# Shaping a minibinder for a bacterial DUF5615 protein

The target is a bacterial DUF5615 domain-containing protein, or possibly one domain of it: MKLFAELYLDEDVSALVATLLRVRGYNVTTAHDEGMLSRGDSDQLARAIALGRCIFTHNRVHFEELHRGCIERGQKHFGIIIGSRRASHELARRIATLLNALAADEIENQLLYV

The starting design is a 71-residue minibinder: GPKTAAEVIALAERLKAVVLDPQMAESLQDLIMALEAAPDDPEVVREADGDFAILYEDYLEDMRNGGPRSQ

In silico complex, binder last:
Amino acid sequence: MKLFAELYLDEDVSALVATLLRVRGYNVTTAHDEGMLSRGDSDQLARAIALGRCIFTHNRVHFEELHRGCIERGQKHFGIIIGSRRASHELARRIATLLNALAADEIENQLLYV
Amino acid sequence: GPKTAAEVIALAERLKAVVLDPQMAESLQDLIMALEAAPDDPEVVREADGDFAILYEDYLEDMRNGGPRSQ
């Protein structure tokens, strides 16, 4: 658990990606599971922070700007992973590769791309 | 109509039996396990059916190019 980042998947990330990551043994929750549908990107990041989870999102520009705001304010987060839309098996594999390469404490406060 | 989880699993198992690329076989196995974990979630089943179609198209491309990639 401590070695791997725990994930929070943003609202528009596919349910299949969540399921694929769970079967690989990752601890995954989603905006849907957390009752966060139709909430803005800053609310999604704030919820992920409150849960101690790394957020995965397709929303590159918004989360780049939110990360900048965290740096400017000295606000810590548990990681932001940005990925383009891809076939779900490919996206899940790329996320898993990154989570296997970097421990949770290496992902903290990072903006990463898959 | 839309496929059931069991139908997509059967297709993925049959394709897995002939695929020589280990990464593609792993993706098919993960797809099977995802469908087994969430067989009644219609979004998971629909997306898995689409994901299988992509994997099958990749398989066909490999076979047209003379079999498994050797790069």
């Amino acid at each position: 658990m401590k070695l791997f980042a725990e994930l929070y998947l943003d609202e528009d990330v596919s349910a299949l990606v969540a399921t694929l990551l769970r079967v690989r043994g990752y601890n995954v929750t989603t905006a849907h599971d957390e009752g966060m549908l139709s909430r803005g990107d800053s609310d999604q990041l704030a919820r992920a922070i409150a849960l101690g989870r790394c957020i995965f999102t397709h929303n590159r520009v918004h989360f780049e700007e939110l990360h900048r705001g965290c740096i400017e304010r000295g606000q810590k987060h548990f990681g932001i992973i940005i990925g383009s839309r891809r076939a779900s098996h490919e996206l899940a594999r790329r996320i898993a590769t990154l989570l296997n390469a970097l421990a949770a404490d290496e992902i903290e406060n990072q903006l990463l791309y898959v | 109509g839309p496929k059931t989880a069991a139908e997509v699993i059967a297709l993925a198992e049959r394709l897995k039996a002939v695929v020589l690329d280990p990464q593609m076989a792993e993706s098919l196995q993960d797809l099977i396990m995802a469908l087994e974990a969430a067989p009644d979630d219609p979004e998971v089943v629909r997306e898995a059916d689409g994901d299988f179609a992509i994997l099958y198209e990749d398989y066909l491309e490999d076979m047209r190019n003379g079999g498994p990639r050797s790069q």

The site on the target has two parts. One runs from Ser14, in a loop, through the helical residues Ala15, Leu16, Thr19, Leu20, Val23 and Arg24. The other comprises Ala87, also in a loop, and the helical Ser88, His89 and Arg93. The binder meets them with its second and third helices.

Binding was never measured here; every structure and outcome is a computer prediction. Each variant is built from and compared with the incumbent, the best design so far.

## 1. Position 23

Problem: In helix 2, the binder's Gln23 rests against the target's Arg93. What happens with glutamate in place of Gln23?

Solution: Predicted affinity stays about level, and the incumbent remains. Glu23 keeps the contact and adds a salt bridge to Arg93. That pairing may only just repay the cost of drawing charged groups away from water.

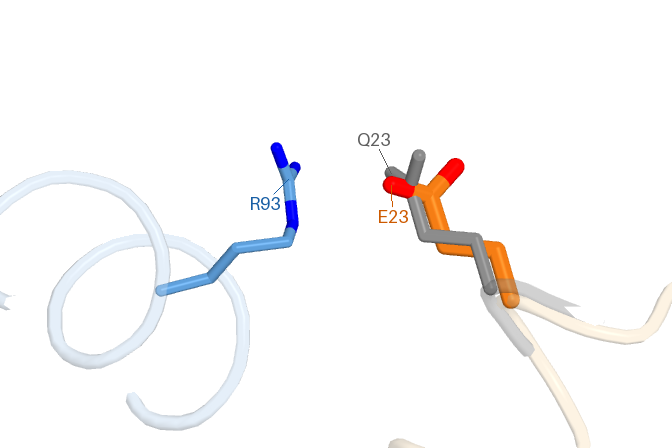
Glutamate in place of Gln23 beside the target's Arg93, with the old side chain gray, the new one orange and the target blue. Here and below, any dashes link polar atoms that lie close in one sampled model; the text goes by what most predictions agree on, which may be fewer bonds.

## 2. Position 30

Problem: The binder's Asp30, in helix 2, forms a salt bridge with the target's Arg24. How does leucine in place of Asp30 fare?

Solution: Predicted affinity rises sharply, and this variant becomes the incumbent. Leu30 lies against Arg24 with no charge pairing. Arginine has a hydrocarbon stem, and the target's Leu20 and Val23 are nearby, so this patch probably prefers a nonpolar neighbour. Leucine also favors a helix more than aspartate does.

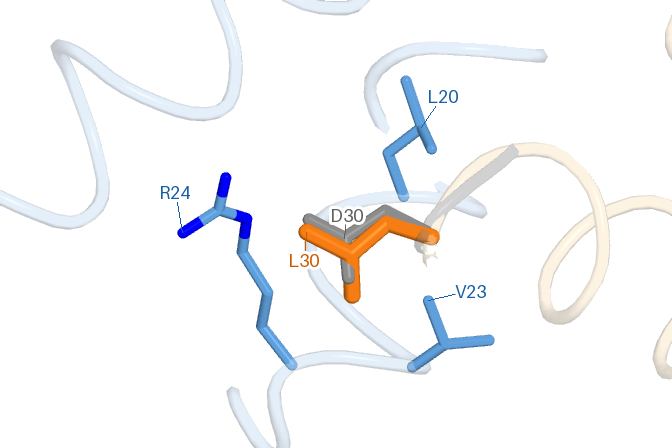
Leucine in place of Asp30, with the target's Leu20, Val23 and Arg24.

## 3. Positions 34 and 47

Problem: The binder's Ala34, in helix 2, touches the target's Thr19 and Leu20. Glu47, in helix 3, touches the target's Ser14 and Leu16, and hydrogen-bonds to Ser14 and the backbone of Ala15 and Leu16. What follows from leucine in place of Ala34 together with phenylalanine in place of Glu47?

Solution: Predicted affinity falls steeply, so neither is kept. The model cannot place this binder reliably. Leucine may crowd a tight spot, and phenylalanine cannot make glutamate's hydrogen bonds, but their effects cannot be separated.

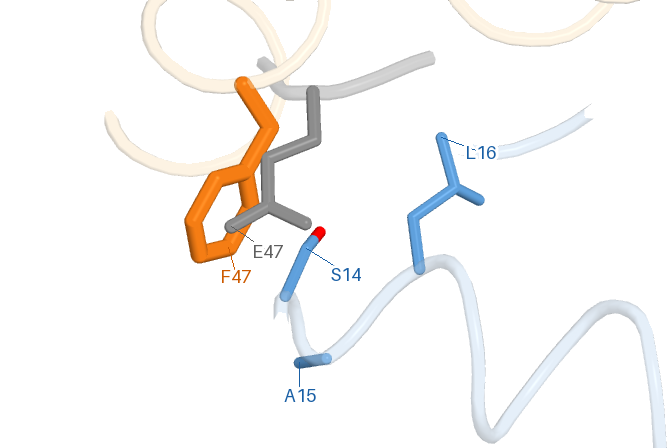
Phenylalanine in place of Glu47, with the target's Ser14, Ala15 and Leu16.

## 4. Position 12

Problem: The binder's Ala12, in helix 1, makes no lasting contact with the target. Does leucine in place of Ala12 matter?

Solution: Predicted affinity falls, and alanine stays. Leu12 also sits off the interface, yet contacts shift. The binder's Leu31 gains the target's Leu20 and His89, and its Val44 gains Leu16. Meanwhile, the binder's Ala48 and Asp51 lose touch with Leu16, and Glu47 loses its hydrogen bond to that residue's backbone. The added bulk may nudge the binder's helices out of position.

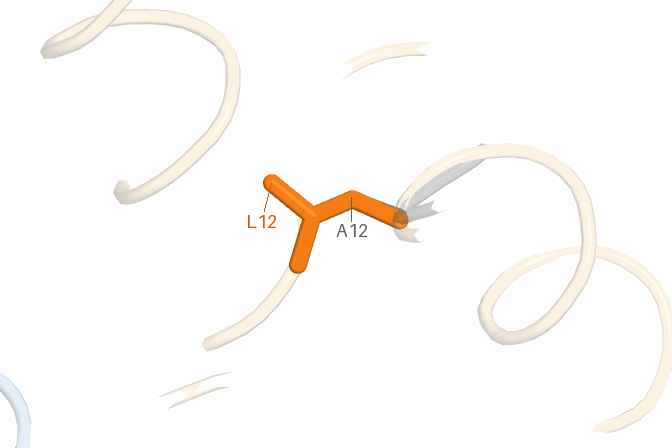
Leucine in place of Ala12, with no target residue close enough to draw.

## 5. Position 58

Problem: In helix 3, the binder's Asp58 only grazes the target's His89. What does glutamate in place of Asp58 do?

Solution: There is no clear change in predicted affinity, so the incumbent stands. The longer side chain hydrogen-bonds to His89, but a bond at the interface's edge probably offers little over one with water.

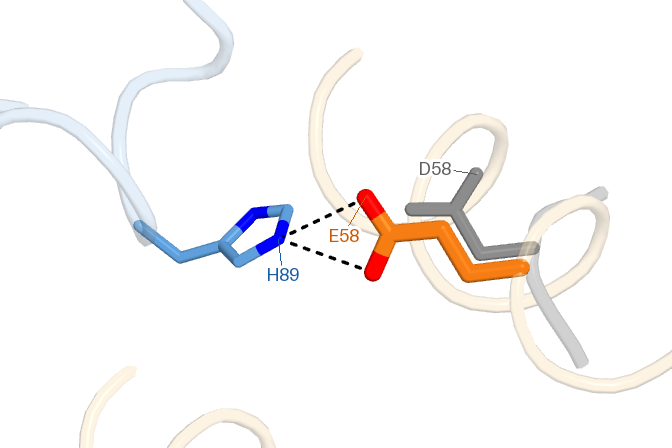
Glutamate in place of Asp58, with the target's His89.

## 6. Positions 40 and 65

Problem: Neither the binder's Asp40, in a loop, nor its Asn65, in helix 3, consistently touches the target. What comes of asparagine in place of Asp40 plus arginine in place of Asn65?

Solution: Predicted affinity rises, and both substitutions join the incumbent. Neither new residue settles against the target, so contacts do not explain the gain. Making this acidic binder less negative might help, though either substitution could be responsible.

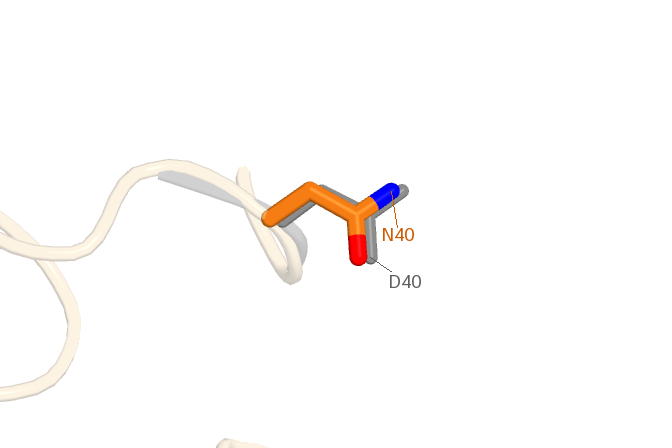
Asparagine in place of Asp40, with no target residue close enough to draw.

## 7. Position 51

Problem: The binder's Asp51, in helix 3, touches the target's Leu16, Ser88 and His89. It hydrogen-bonds to the backbone of Ser88 and His89, and to the His89 side chain. What is the effect of glutamine in place of Asp51?

Solution: A large fall in predicted affinity leaves Asp51 in place. No dependable arrangement of the complex emerges. A short carboxylate is well suited to accepting hydrogen bonds from backbone NH groups, and the longer, neutral glutamine probably cannot reproduce that fit.

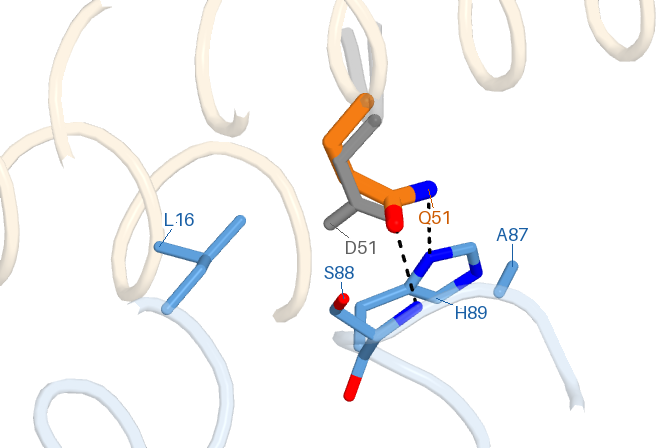
Glutamine in place of Asp51, with the target's Leu16, Ala87, Ser88 and His89.

## 8. Position 48

Problem: The binder's Ala48, in helix 3, sits against the target's Leu16. How does the design respond to leucine in place of Ala48?

Solution: Predicted affinity falls a long way, and the substitution is dropped. The binder's position becomes uncertain, so there are no trustworthy new contacts. Alanine's small methyl group likely leaves room for Leu16 that a leucine would take up.

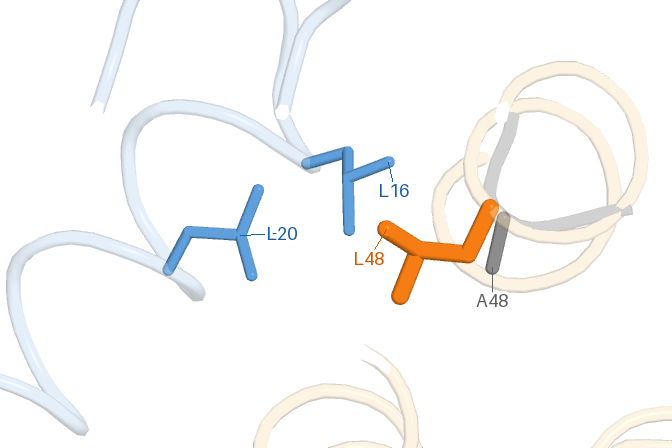
Leucine in place of Ala48, laid onto the earlier design's pose, with the target's Leu16 and Leu20.

## 9. Position 31

Problem: From helix 2, the binder's Leu31 also meets the target's Leu16. What about methionine in place of Leu31?

Solution: Predicted affinity falls, so leucine is retained. Met31 loses Leu16 and merely brushes the target's Leu20. Both side chains are nonpolar, which suggests that leucine's branched shape fits better than a flexible, unbranched chain.

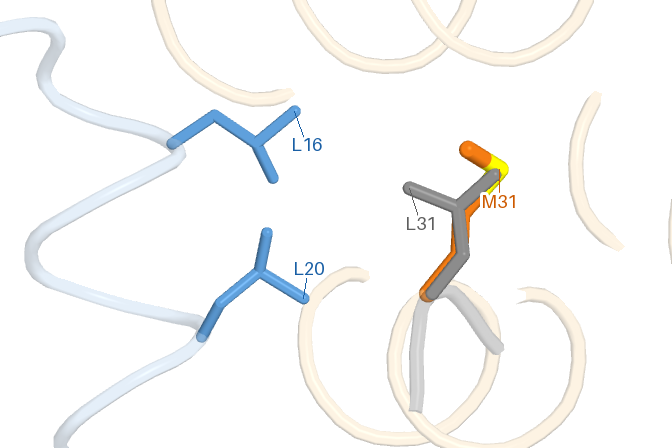
Methionine in place of Leu31, with the target's Leu16 and Leu20.

## 10. Positions 27 and 47

Problem: The binder's Ser27, in helix 2, touches the target's His89, while Glu47 makes its hydrogen bonds and other contacts along the target's Ser14 to Leu16. What results from threonine in place of Ser27 with tyrosine in place of Glu47?

Solution: Predicted affinity holds roughly steady, and neither is carried forward. Thr27 still touches His89, and Tyr47 lies against Ser14 and Leu16 without the hydrogen bonds. The binder's Asp51 gains the target's Ala87, while its Gln23 loses Arg93. An aromatic ring can evidently fit at 47 in this combination, which hints, without proving, that Leu34 caused the trouble in variant 3.

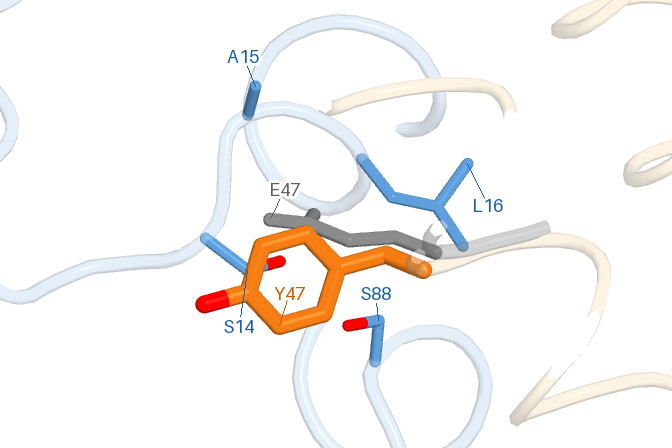
Tyrosine in place of Glu47, with the target's Ser14, Ala15, Leu16 and Ser88.

## 11. Position 54

Problem: The binder's Ile54, in helix 3, leans on the target's Ala87. What changes with serine in place of Ile54?

Solution: The variant's predicted affinity falls, and the incumbent keeps isoleucine. Ser54 makes only glancing contact with the target's Ala87 and His89. It is probably too small and polar to cover alanine's methyl group.

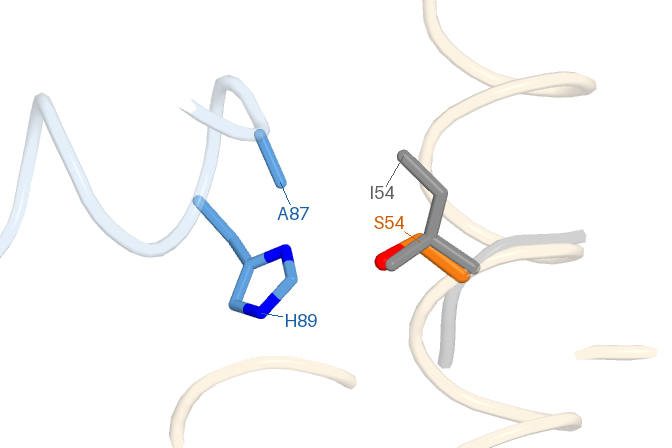
Serine in place of Ile54, with the target's Ala87 and His89.

## 12. Position 30

Problem: The binder's Leu30 lies along the target's Arg24. With Asn40 and Arg65 now present, what does aspartate in place of Leu30 do?

Solution: Predicted affinity falls sharply, so Leu30 stays. The salt bridge to Arg24 returns but does not make up for the leucine. This mirrors variant 2 and supports the inference that nonpolar contact matters more here than charge pairing.

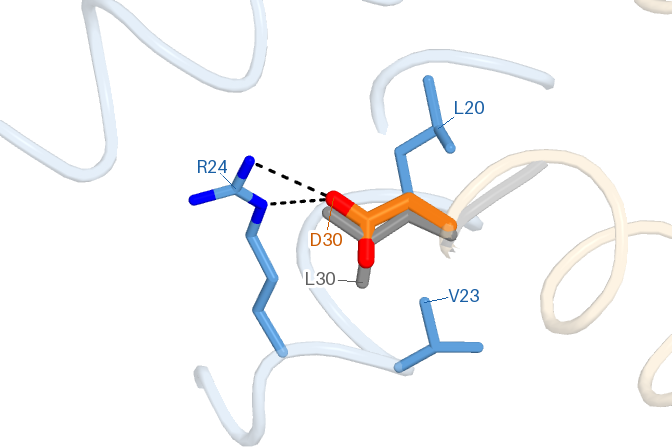
Aspartate in place of Leu30, with the target's Leu20, Val23 and Arg24.

## 13. Position 51

Problem: The binder's Asp51 touches the target's Leu16 and hydrogen-bonds to its Ser88 and His89. How does histidine in place of Asp51 compare?

Solution: The fall in predicted affinity is steep, and aspartate remains. As with glutamine, the model finds no convincing placement. Both replacements can hydrogen-bond, but both are larger and lack the negative charge, so size, charge or both probably matter.

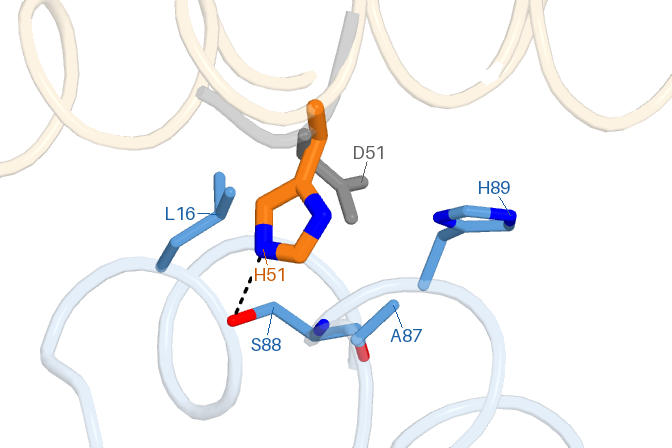
Histidine in place of Asp51, with the target's Leu16, Ala87, Ser88 and His89.

## 14. Position 55

Problem: In helix 3, the binder's Leu55 rests on the target's His89. What happens with arginine in place of Leu55?

Solution: Predicted affinity falls heavily, leaving the incumbent unchanged. Arg55 touches His89 and hydrogen-bonds to it. However, the binder's Gln23 parts from the target's Arg93, Ser27 parts from His89, and Asp51 no longer nestles against Ser88. The long, positive side chain seems to unsettle this region, perhaps partly through repulsion from Arg93.

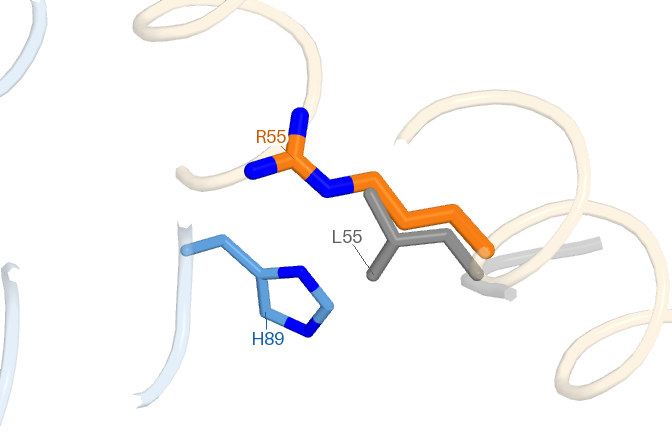
Arginine in place of Leu55, with the target's His89.

## 15. Position 44

Problem: The binder's Val44, in helix 3, contacts the target's Ala15. What is the result of serine in place of Val44?

Solution: Valine stays, because predicted affinity falls substantially. Ser44 hardly reaches Ala15, and the binder's Glu47 loses both its close fit against the target's Ser14 and its hydrogen bond to the Ala15 backbone. Valine's nonpolar bulk probably steadies this end of the interface.

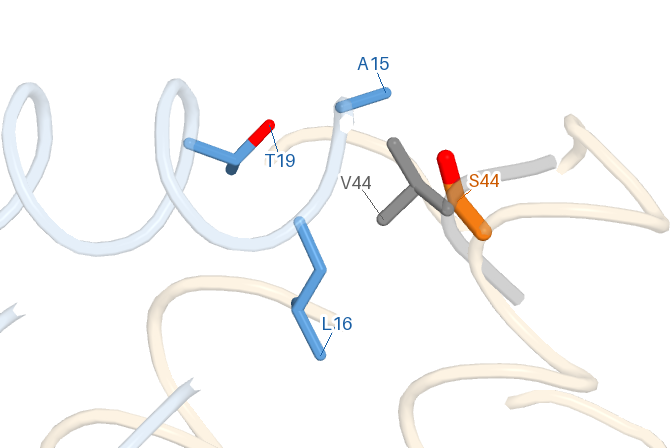
Serine in place of Val44, with the target's Ala15, Leu16 and Thr19.

## 16. Position 27

Problem: The binder's Ser27 sits against the target's His89. What follows from aspartate in place of Ser27?

Solution: Predicted affinity rises, making this variant the incumbent. Asp27 keeps the His89 contact and adds a salt bridge to the target's Arg93. Since a bridge from position 23 made little difference, the benefit likely depends on exactly where the charge sits.

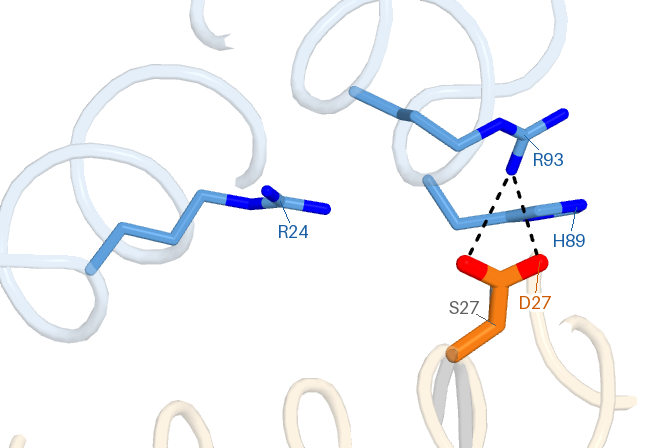
Aspartate in place of Ser27, with the target's Arg24, His89 and Arg93.

## What this target wants

The best design overall carries Asp27, Leu30, Asn40 and Arg65: GPKTAAEVIALAERLKAVVLDPQMAEDLQLLIMALEAAPNDPEVVREADGDFAILYEDYLEDMRRGGPRSQ

Its predicted affinity is far above that of the starting design, and its interface is modelled with confidence.

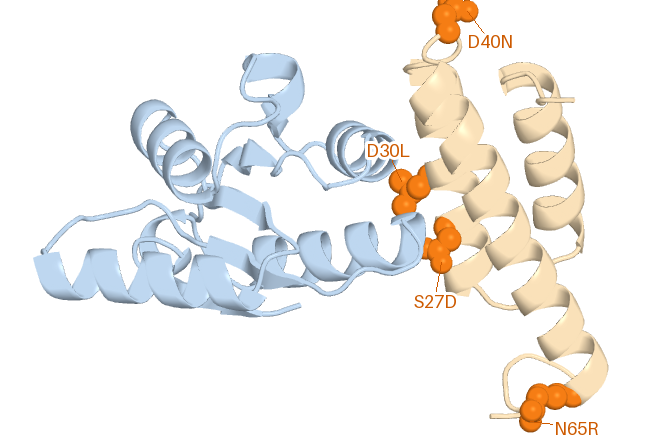
The whole final complex, with the target pale blue, the binder pale orange and the side chains that differ from the start as orange spheres.

The predictions favor a closely fitted nonpolar face. On the binder, that means Leu30 along the target's Arg24, Leu31 and the small Ala48 against Leu16, Val44 against Ala15, Ile54 against Ala87, and Leu55 against His89. The binder's Met33 covers the target's Val23 but is untested, and Ala34, facing Thr19 and Leu20, may need to stay small.

They also favor short acidic side chains at two binder positions: Asp51 for hydrogen bonds to the target's Ser88 and His89, and Asp27 for a salt bridge to Arg93. The binder's Glu47 hydrogen-bonds along the target's Ser14 to Leu16, although tyrosine is tolerated there alongside Thr27. Away from the interface, the binder's Asn40 and Arg65 are favored as a pair.

The predictions argue against leucine at binder positions 12 and 48, methionine at 31, serine at 44 and 54, aspartate at 30, arginine at 55, and larger neutral residues at 51. An extra salt bridge or hydrogen bond is not enough in itself to raise predicted affinity, especially when it displaces a well-fitted nonpolar side chain.